# Fitting an antibody to ribosomal protein bS6

The target is bS6, a protein of the small ribosomal subunit, from an unclassified Candidatus Omnitrophota bacterium. The sequence may cover just one domain.

Target sequence: MEKTITARKYELVVIVDAKLLNEEKEAVCKEAADIVTKGGGKVINSQVWFDKHKFTFRIKKCTEGTYHLINFEGDASTVEKIHSNLRLNEKILRFAIMKAA

The site spans a face of strands, including E11, V13, I15, W49, F50, Y67 and R94 to M98, and an adjoining loop from D51 to I59. The binder is an antibody Fv, numbered sequentially along each chain. Its residues always carry VH or VL, and residues without a prefix belong to the target.

Starting design: VH: EVQLVQSGAEVKKPGESLKISCKGSGYSENEPGSGWVRQMPGKGLEWMGIIYLDEGDTRYSPSFQGQVTISADKSISTAYLQWSSLKASDTAMYYCARLDEILPALQFWGQGTLVTVSS VL: DIVMTQSPDSLAVSLGERATINCKSSQSYLNNNNISKLIAWYQQKPGQPPKLLIYWTSRRASGVPDRFSGSGSGTDFTLTISSLQAEDVAVYYCQQREGSQVTFGQGTKVEIK

Here is the predicted structure of the unmutated complex.
């Protein structure tokens, strides 16, 4: 069975406590990007999506988060590895990986 | 996968009380709250409010604050929408839905509960 | 308070033709200029609950056909059905969220011409 490998574009949202210092937020974003790279993904760009965004409910006692958006490329096995490793990071309040259009 | 099952249709008279339910199965860590949406006959969707099942915190739309009570029983994964005194203008379809924090969107919807209030 | 205004209120389109629905937000979520990632679209067929169609302005929800696409930025957003099918007869709603408050557009009815 021959498998065709196609790089696909993804968007990773990473949410951290909005009250962290900017240096701390940048460190978590870098940790998330490193997880992407270690999982076999290629980071295309990274940016703060929202510096402060109110949650609908509290997440780990936080009412607001800083939302980071990381665009990356990879295949489906890459996404599974990245997802598993992101779940282990206690500094990340929530994350989601979505296939880009 | 979250599945939402609502209680059945109700036919009531003005002044009567009513409590309708929305029972969920499954959970997403990003969708811990149960929201309520009203749709009056021939009209659009109206946000009523949301309850967070884990903590019982409730947030109402300004238009519905004081008009209804949203509550929950976490032990059975069930949210409720309640009127102490129904009016004919409460005649509508009522949907429950779960709000995803990241999308942010109402990804999972109940089948709706038709409430008819008439003399 | 955010108001979401859709246009047109109703739209009649021939089978296989393009349908375009517009949604305008009364205010932009200007922090980082990423409001376009927050818009959702719903399809509601007669007698059915609404169904999530599009999230993050342009992402199709699971099981949504490729003929549906979303776009927009700032305060102006569009849902496009590239080739209308009979099963696409429905009312379409846009939606935005601020904190715990969800706001829907008034809806756009799409019919076969």
């Amino acid at each position: 069975m021959e498998k065709t490998i196609t790089a696909r574009k993804y968007e990773l949202v990473v949410i951290v406590d909005a009250k962290l210092l900017n240096e701390e937020k940048e460190a978590v974003c870098k940790e998330a990007a490193d997880i992407v790279t270690k999982g076999g993904g290629k980071v295309i760009n990274s940016q703060v999506w929202f510096d402060k965004h109110k949650f609908t409910f509290r997440i780990k006692k936080c009412t607001e988060g800083t939302y980071h958006l990381i665009n990356f490329e990879g295949d489906a096995s890459t996404v599974e590895k990245i997802h598993s490793n992101l779940r282990l990071n206690e500094k990340i309040l929530r994350f989601a990986i979505m296939k880009a259009a | 996968e979250v599945q939402l099952v609502q209680s059945g249709a109700e036919v009531k008279k003005p002044g009567e009380s009513l409590k309708i339910s929305c029972k969920g199965s499954g959970y997403s860590e990003n969708e811990p709250g149960s929201g309520w949406v009203r749709q009056m006959p021939g009209k659009g969707l109206e946000w009523m409010g949301i309850i967070y099942l884990d903590e019982g915190d409730t947030r109402y739309s300004p238009s519905f604050q004081g008009q209804v009570t949203i509550s929950a029983d976490k032990s059975i994964s069930t949210a409720y929408l309640q009127w102490s005194s129904l009016k004919a203008s409460d005649t509508a379809m009522y949907y429950c839905a779960r709000l995803d924090e990241i999308l942010p969107a109402l990804q999972f919807w109940g089948q709706g509960t038709l409430v008819t209030v008439s003399s | 308070d955010i108001v979401m205004t859709q246009s047109p209120d109703s739209l009649a389109v021939s089978l296989g033709e393009r349908a375009t629905i517009n949604c305008k937000s009364s205010q932009s979520y200007l922090n980082n200029n990423n409001i376009s990632k927050l818009i959702a679209w719903y399809q509601q067929k007669p007698g059915q609950p609404p169904k999530l169609l599009i999230y993050w302005t342009s992402r199709r929800a699971s099981g949504v056909p490729d003929r549906f696409s979303g776009s927009g930025s700032g305060t102006d957003f569009t849902l496009t059905i590239s080739s209308l099918q009979a099963e696409d007869v429905a009312v379409y709603y846009c939606q935005q969220r601020e904190g715990s408050q969800v706001t829907f557009g008034q809806g756009t009815k799409v019919e076969i011409k």

Every structure and outcome here comes from computation, and none from measurement.

## Round 1: VH Y52N + VH P104L

It seems that VH Y52N + VH P104L, placed in the starting design, is strongly favorable to predicted binding. Both replacements are carried forward.

In CDR-H3, VH P104 has no steady partner, whereas leucine reaches F50 and H53, plausibly covering their rings. In CDR-H2, VH Y52 lies against T56 and F57 and hydrogen-bonds to the T56 backbone. Asparagine keeps only F57, but VH I50 now meets both residues and VH D57 meets F57. The smaller side chain may let its neighbors approach, though the credit cannot be divided between the replacements.

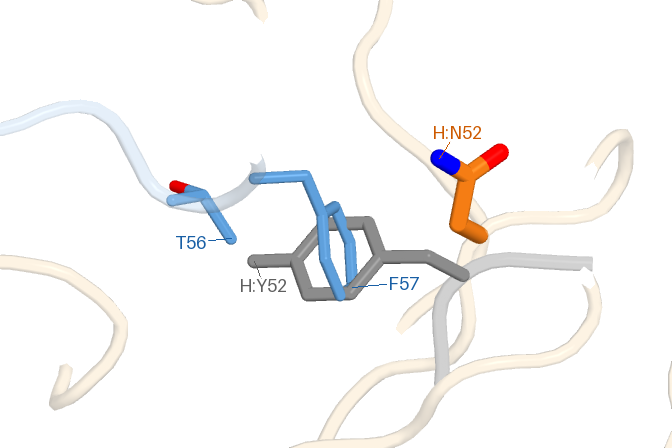
VH Y52N beside T56 and F57, with the old side chain gray, the new one orange and target residues blue. Only one of the repeated predictions is pictured each time, with dashes for its possible hydrogen bonds; the discussion ignores those that don't recur across predictions.

## Round 2: VH I102L + VL K37R

For binding to the target, VH I102L + VL K37R is predicted to be very harmful, and the pair is dropped.

VH I102, in CDR-H3, rests on the largely hydrophobic patch of V13, I15, R94, F95 and A96. Leucine keeps all but R94. In CDR-L1, VL K37 touches F50, while arginine finds no stable contact. Both replacements preserve chemical class, so shape may be the problem at either position.

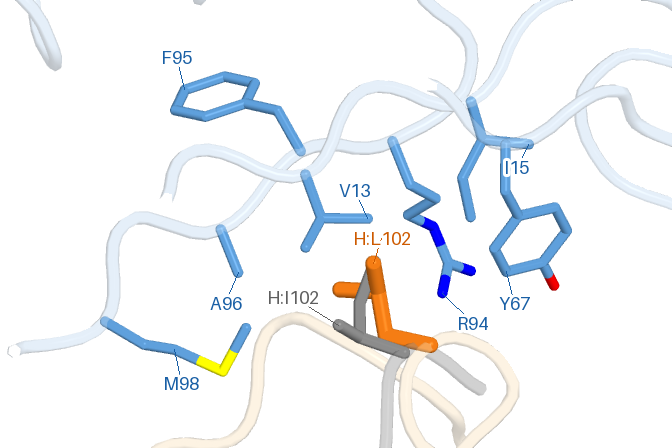
VH I102L with V13, I15, Y67, R94, F95, A96 and M98.

## Round 3: VH I102A + VL L38F

After VH I102A + VL L38F, the binder is expected to bind more loosely than the best design so far, which stays unchanged.

Alanine at VH 102 retains only V13 from the strand patch. In CDR-L1, VL L38 has no steady partner in this comparison, and phenylalanine reaches W49 and F50. The added aromatic contact probably cannot make up for uncovering the patch.

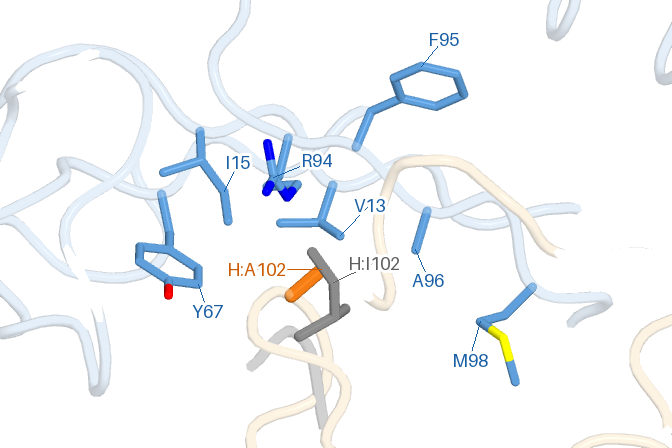
VH I102A with V13, I15, Y67, R94, F95, A96 and M98.

## Round 4: VL R97K

It seems that VL R97K, placed in the best design so far, is favorable to predicted binding. It is kept.

This CDR-L3 position faces the target loop. Arginine hydrogen-bonds to T56, while lysine also bonds to H53 and the K54 backbone. The charge is unchanged, which suggests that lysine's compact amino group fits among these acceptors better than arginine's broad, flat tip.

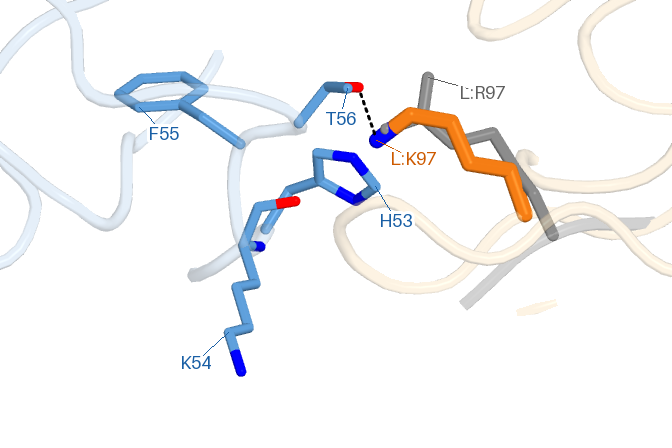
VL R97K with H53, K54, F55 and T56.

## Round 5: VL Y55G + VL G99D

For binding to the target, VL Y55G + VL G99D is computed to be severely harmful. Neither is retained.

The framework residue VL Y55 only grazes M98, and glycine loses even that. In CDR-L3, the backbone of VL G99 hydrogen-bonds to T56, whereas aspartate merely brushes K54. Removing the ring may leave nearby loops unsupported, and replacing glycine may disturb a backbone shape suited to T56.

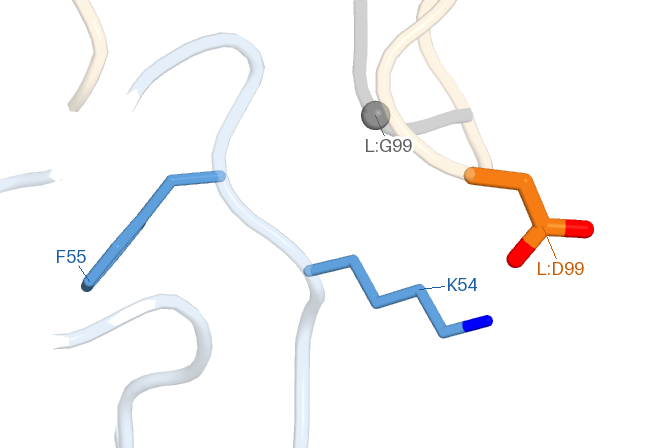
VL G99D near K54 and F55.

## Round 6: VL L38T

After VL L38T, the binder is expected to bind about as before, so leucine stays.

Both side chains touch F50 here. Threonine is smaller and partly polar, so this contact apparently does not need leucine's full hydrophobic bulk.

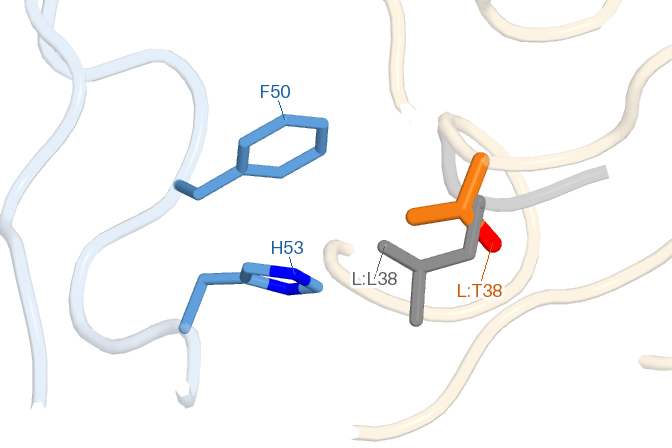
VL L38T with F50 and H53.

## Round 7: VH L104R + VL L38H

It seems that VH L104R + VL L38H is unfavorable to predicted binding, and the pair is set aside.

Arginine at VH 104 keeps H53 but gives up F50, while histidine at VL 38 still touches F50. VL K97 also loses its hydrogen bonds to H53 and the K54 backbone. A second positive group near H53 may disrupt the lysine's arrangement, although the histidine could contribute too.

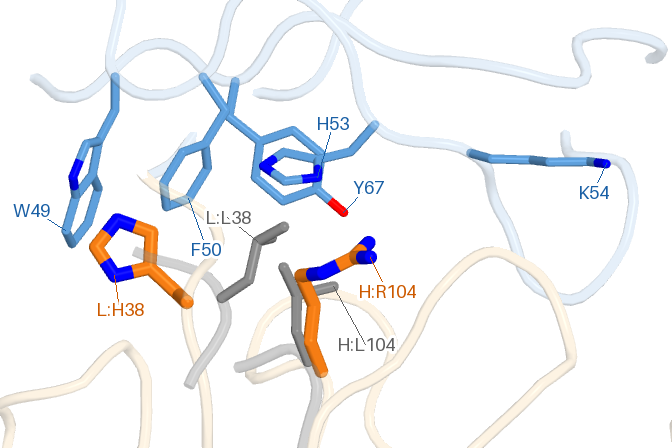
VH L104R and VL L38H with W49, F50, H53, K54 and Y67.

## Round 8: VL N33I

For binding to the target, VL N33I is predicted to be inconsequential and is not adopted.

Neither side chain at this CDR-L1 position holds a steady contact. Added hydrophobic surface presumably offers little when no target surface meets it.

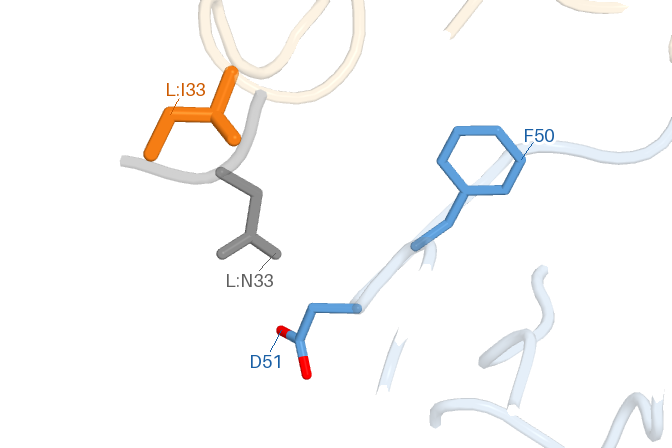
VL N33I with F50 and D51.

## Round 9: VH I50T + VH I51L

After VH I50T + VH I51L, the modelled binding is looser, and both are discarded.

In CDR-H2, VH I50 spans T56 and F57, but threonine reaches only T56. Leucine at VH 51 loses a faint touch on F57. The binder shifts, pulling VH D57 and VH R59 off F57 and VH L104 off H53. Thinner cover around the F57 ring is a plausible cause.

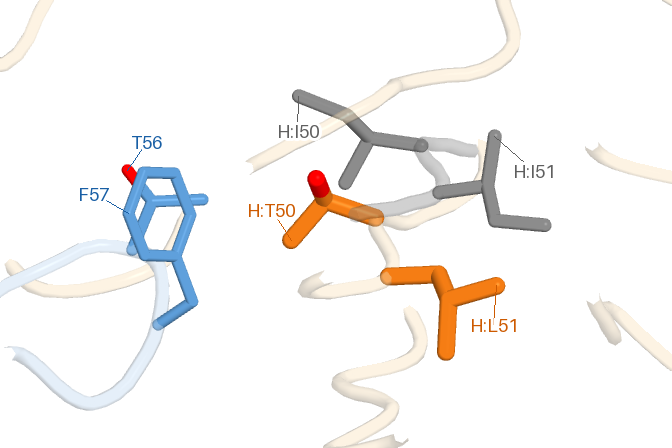
VH I50T and VH I51L with T56 and F57.

## Round 10: VL K37Q + VL S100T

It seems that VL K37Q + VL S100T is unfavorable to computed binding. The best design so far stands.

VL K37 now lies along W49 and F50 and hydrogen-bonds to the W49 backbone, and glutamine keeps none of this. In CDR-L3, serine and threonine at VL 100 both touch T56. The lysine is the likelier loss, since its carbon chain can cover rings while its tip donates a hydrogen bond.

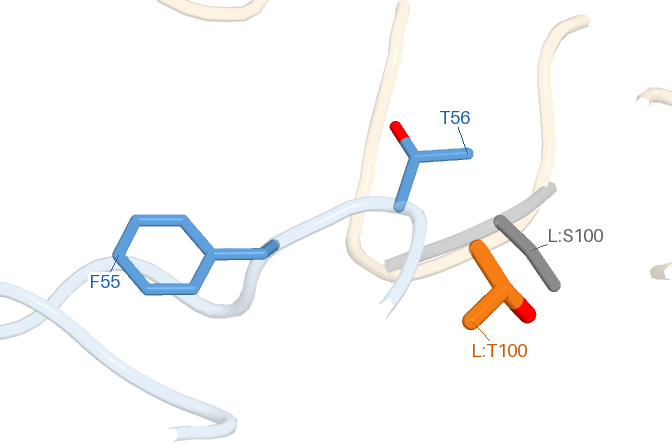
VL S100T with F55 and T56.

## Round 11: VH E101H + VL K97F

For binding to the target, VH E101H + VL K97F is predicted to be harmful, so neither is kept.

In CDR-H3, VH E101 touches F55 and hydrogen-bonds to both the side chain and backbone of T56. Histidine loses the T56 backbone bond but adds contact with F57 and I59. Phenylalanine at VL 97 sits against H53 and T56 without any of lysine's hydrogen bonds. Despite new bonds from CDR-H2 to the R58 backbone, the lost polar contacts appear to matter more.

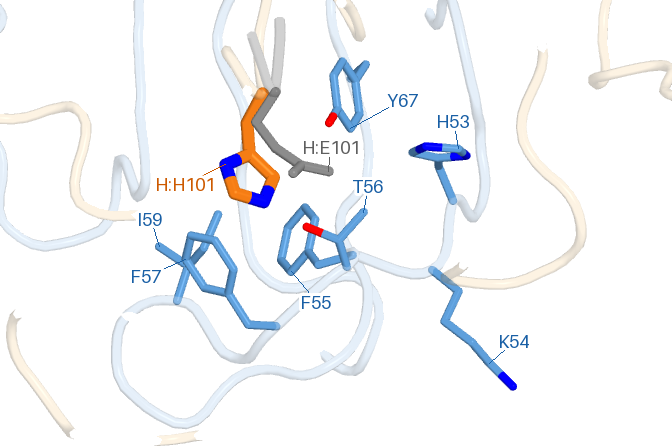
VH E101H with H53, K54, F55, T56, F57, I59 and Y67.

## Round 12: VH L104I + VL R59E

After VH L104I + VL R59E, the binder is expected to bind much as before, and the pair is not adopted.

Isoleucine at VH 104 keeps F50 and H53 and adds Y67. In CDR-L2, VL R59 forms a salt bridge with E11 and touches W49, whereas glutamate puts a like charge beside E11. A gain may offset a loss, or both changes may matter little.

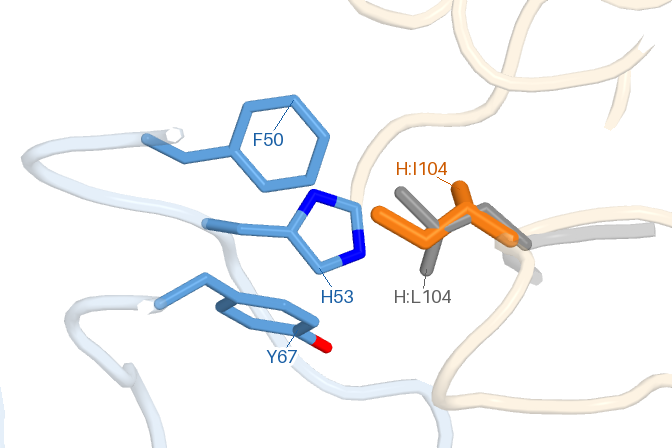
VH L104I with F50, H53 and Y67.

## Round 13: VH I51M + VL N31D

It seems that VH I51M + VL N31D, placed in the best design so far, is favorable to predicted binding. Both are carried forward.

Their own contacts do not explain this. Methionine at VH 51 skims F57 as isoleucine does, and VL 31 in CDR-L1 has no steady partner either way. Elsewhere, VH I102 gains M98, and VL N34 gains F50 and a hydrogen bond to the D51 backbone. The effect may be indirect, through loop positioning.

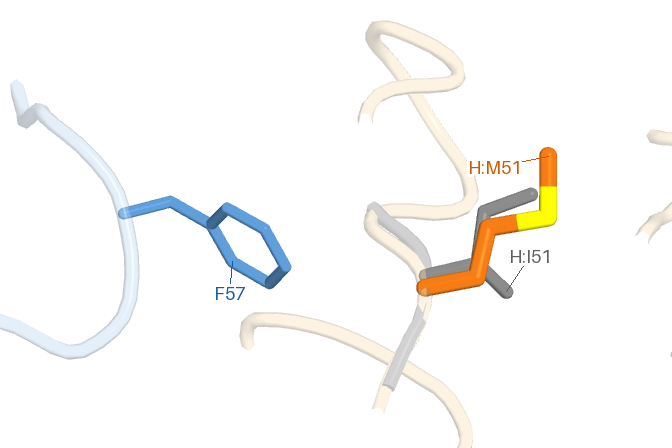
VH I51M near F57.

## Round 14: VH I50L + VH L104R

For binding to the target, VH I50L + VH L104R is predicted to be very harmful and is dropped.

Leucine at VH 50 preserves contact with T56 and F57. VH L104 now touches F50, H53 and Y67, and arginine keeps only H53, adding a hydrogen bond to it. VH E101 also loses its backbone bond to Y67. Together with round 7, this suggests that the aromatic cluster prefers a nonpolar partner, though arginine is never tried alone.

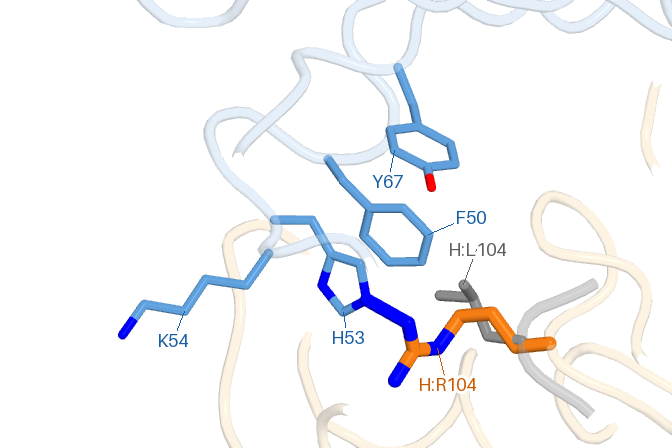
VH L104R with F50, H53, K54 and Y67.

## Round 15: VH N30S + VL G99L

After VH N30S + VL G99L, the binder is expected to bind far more loosely. Neither is retained.

In CDR-H1, VH N30 hydrogen-bonds to the F95 backbone, while the shorter serine only grazes R94. VL G99 lies lightly against K54, F55 and T56, and leucine has no steady contact there. VH D57 and VH R59 also leave F57. As in round 5, a side chain at VL 99 may hinder close approach, but the lost F95 bond could matter as well.

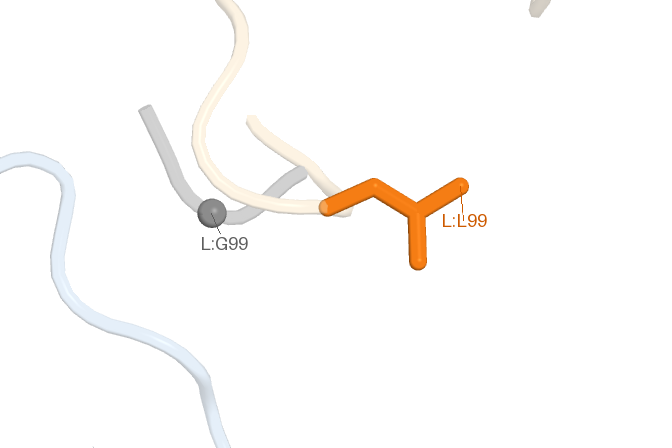
VL G99L, with the old binder laid onto the new pose and no target residue close enough to draw.

## Round 16: VL K97R

It seems that VL K97R, placed in the best design so far, is strongly unfavorable to predicted binding. Lysine stays.

Arginine keeps the hydrogen bond to T56 but loses those to H53 and the K54 backbone. Farther away, VH I102 leaves M98, VL W56 leaves F50, and VL N34 loses its D51 bond. This mirrors round 4 and suggests that fit here helps seat the wider interface.

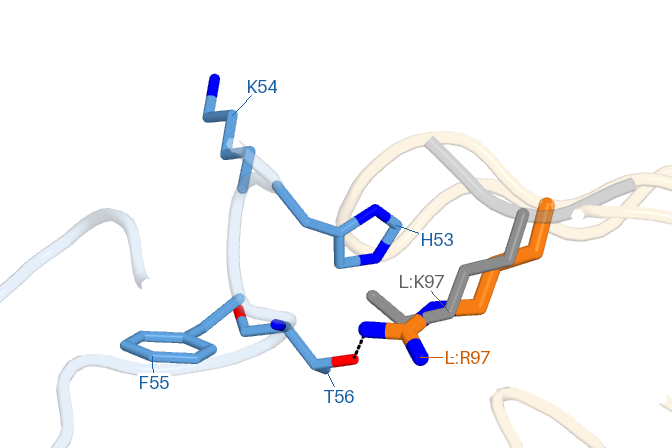
VL K97R with H53, K54, F55 and T56.

## The final design

The best design overall comes from round 13 and carries VH I51M + VH Y52N + VH P104L + VL N31D + VL R97K. Its interface is modelled with confidence, and it is predicted to bind far better than the start.

Final design: VH: EVQLVQSGAEVKKPGESLKISCKGSGYSENEPGSGWVRQMPGKGLEWMGIMNLDEGDTRYSPSFQGQVTISADKSISTAYLQWSSLKASDTAMYYCARLDEILLALQFWGQGTLVTVSS VL: DIVMTQSPDSLAVSLGERATINCKSSQSYLDNNNISKLIAWYQQKPGQPPKLLIYWTSRRASGVPDRFSGSGSGTDFTLTISSLQAEDVAVYYCQQKEGSQVTFGQGTKVEIK

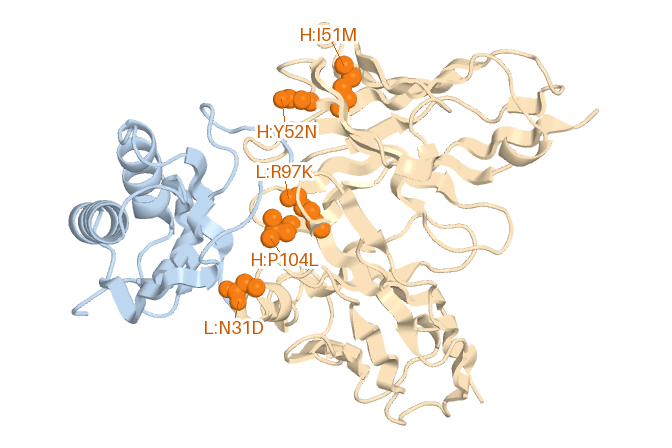
The final complex, with the target pale blue, the binder pale orange and side chains that differ from the start as orange spheres.

## What this target wants

At the target loop, the predictions favor well-placed hydrogen bonds. The clearest preference is lysine over arginine at VL 97, facing H53, K54 and T56. The other preferences rest mostly on paired replacements and are less certain. They include glutamate at VH 101 beside T56, glycine at VL 99, and isoleucine at VH 50 with asparagine at VH 52 against F57.

On the strands, the predictions favor isoleucine at VH 102 over V13, I15 and A96, and leucine or perhaps isoleucine at VH 104 among F50, H53 and Y67. They also favor lysine at VL 37 along W49 and F50, and asparagine at VH 30 for the F95 backbone. VL W56 covers much of this face but is never varied. VH M51 and VL D31 are favored together, while VL 33 and VL 38 tolerate the single replacements tried.

The predictions argue against arginine at VL 97, VL 37 or VH 104, shrinking VH 102, VH 50 or VL 55, and adding a side chain at VL 99. Here, even replacements that keep charge or hydrophobicity can sharply change predicted binding.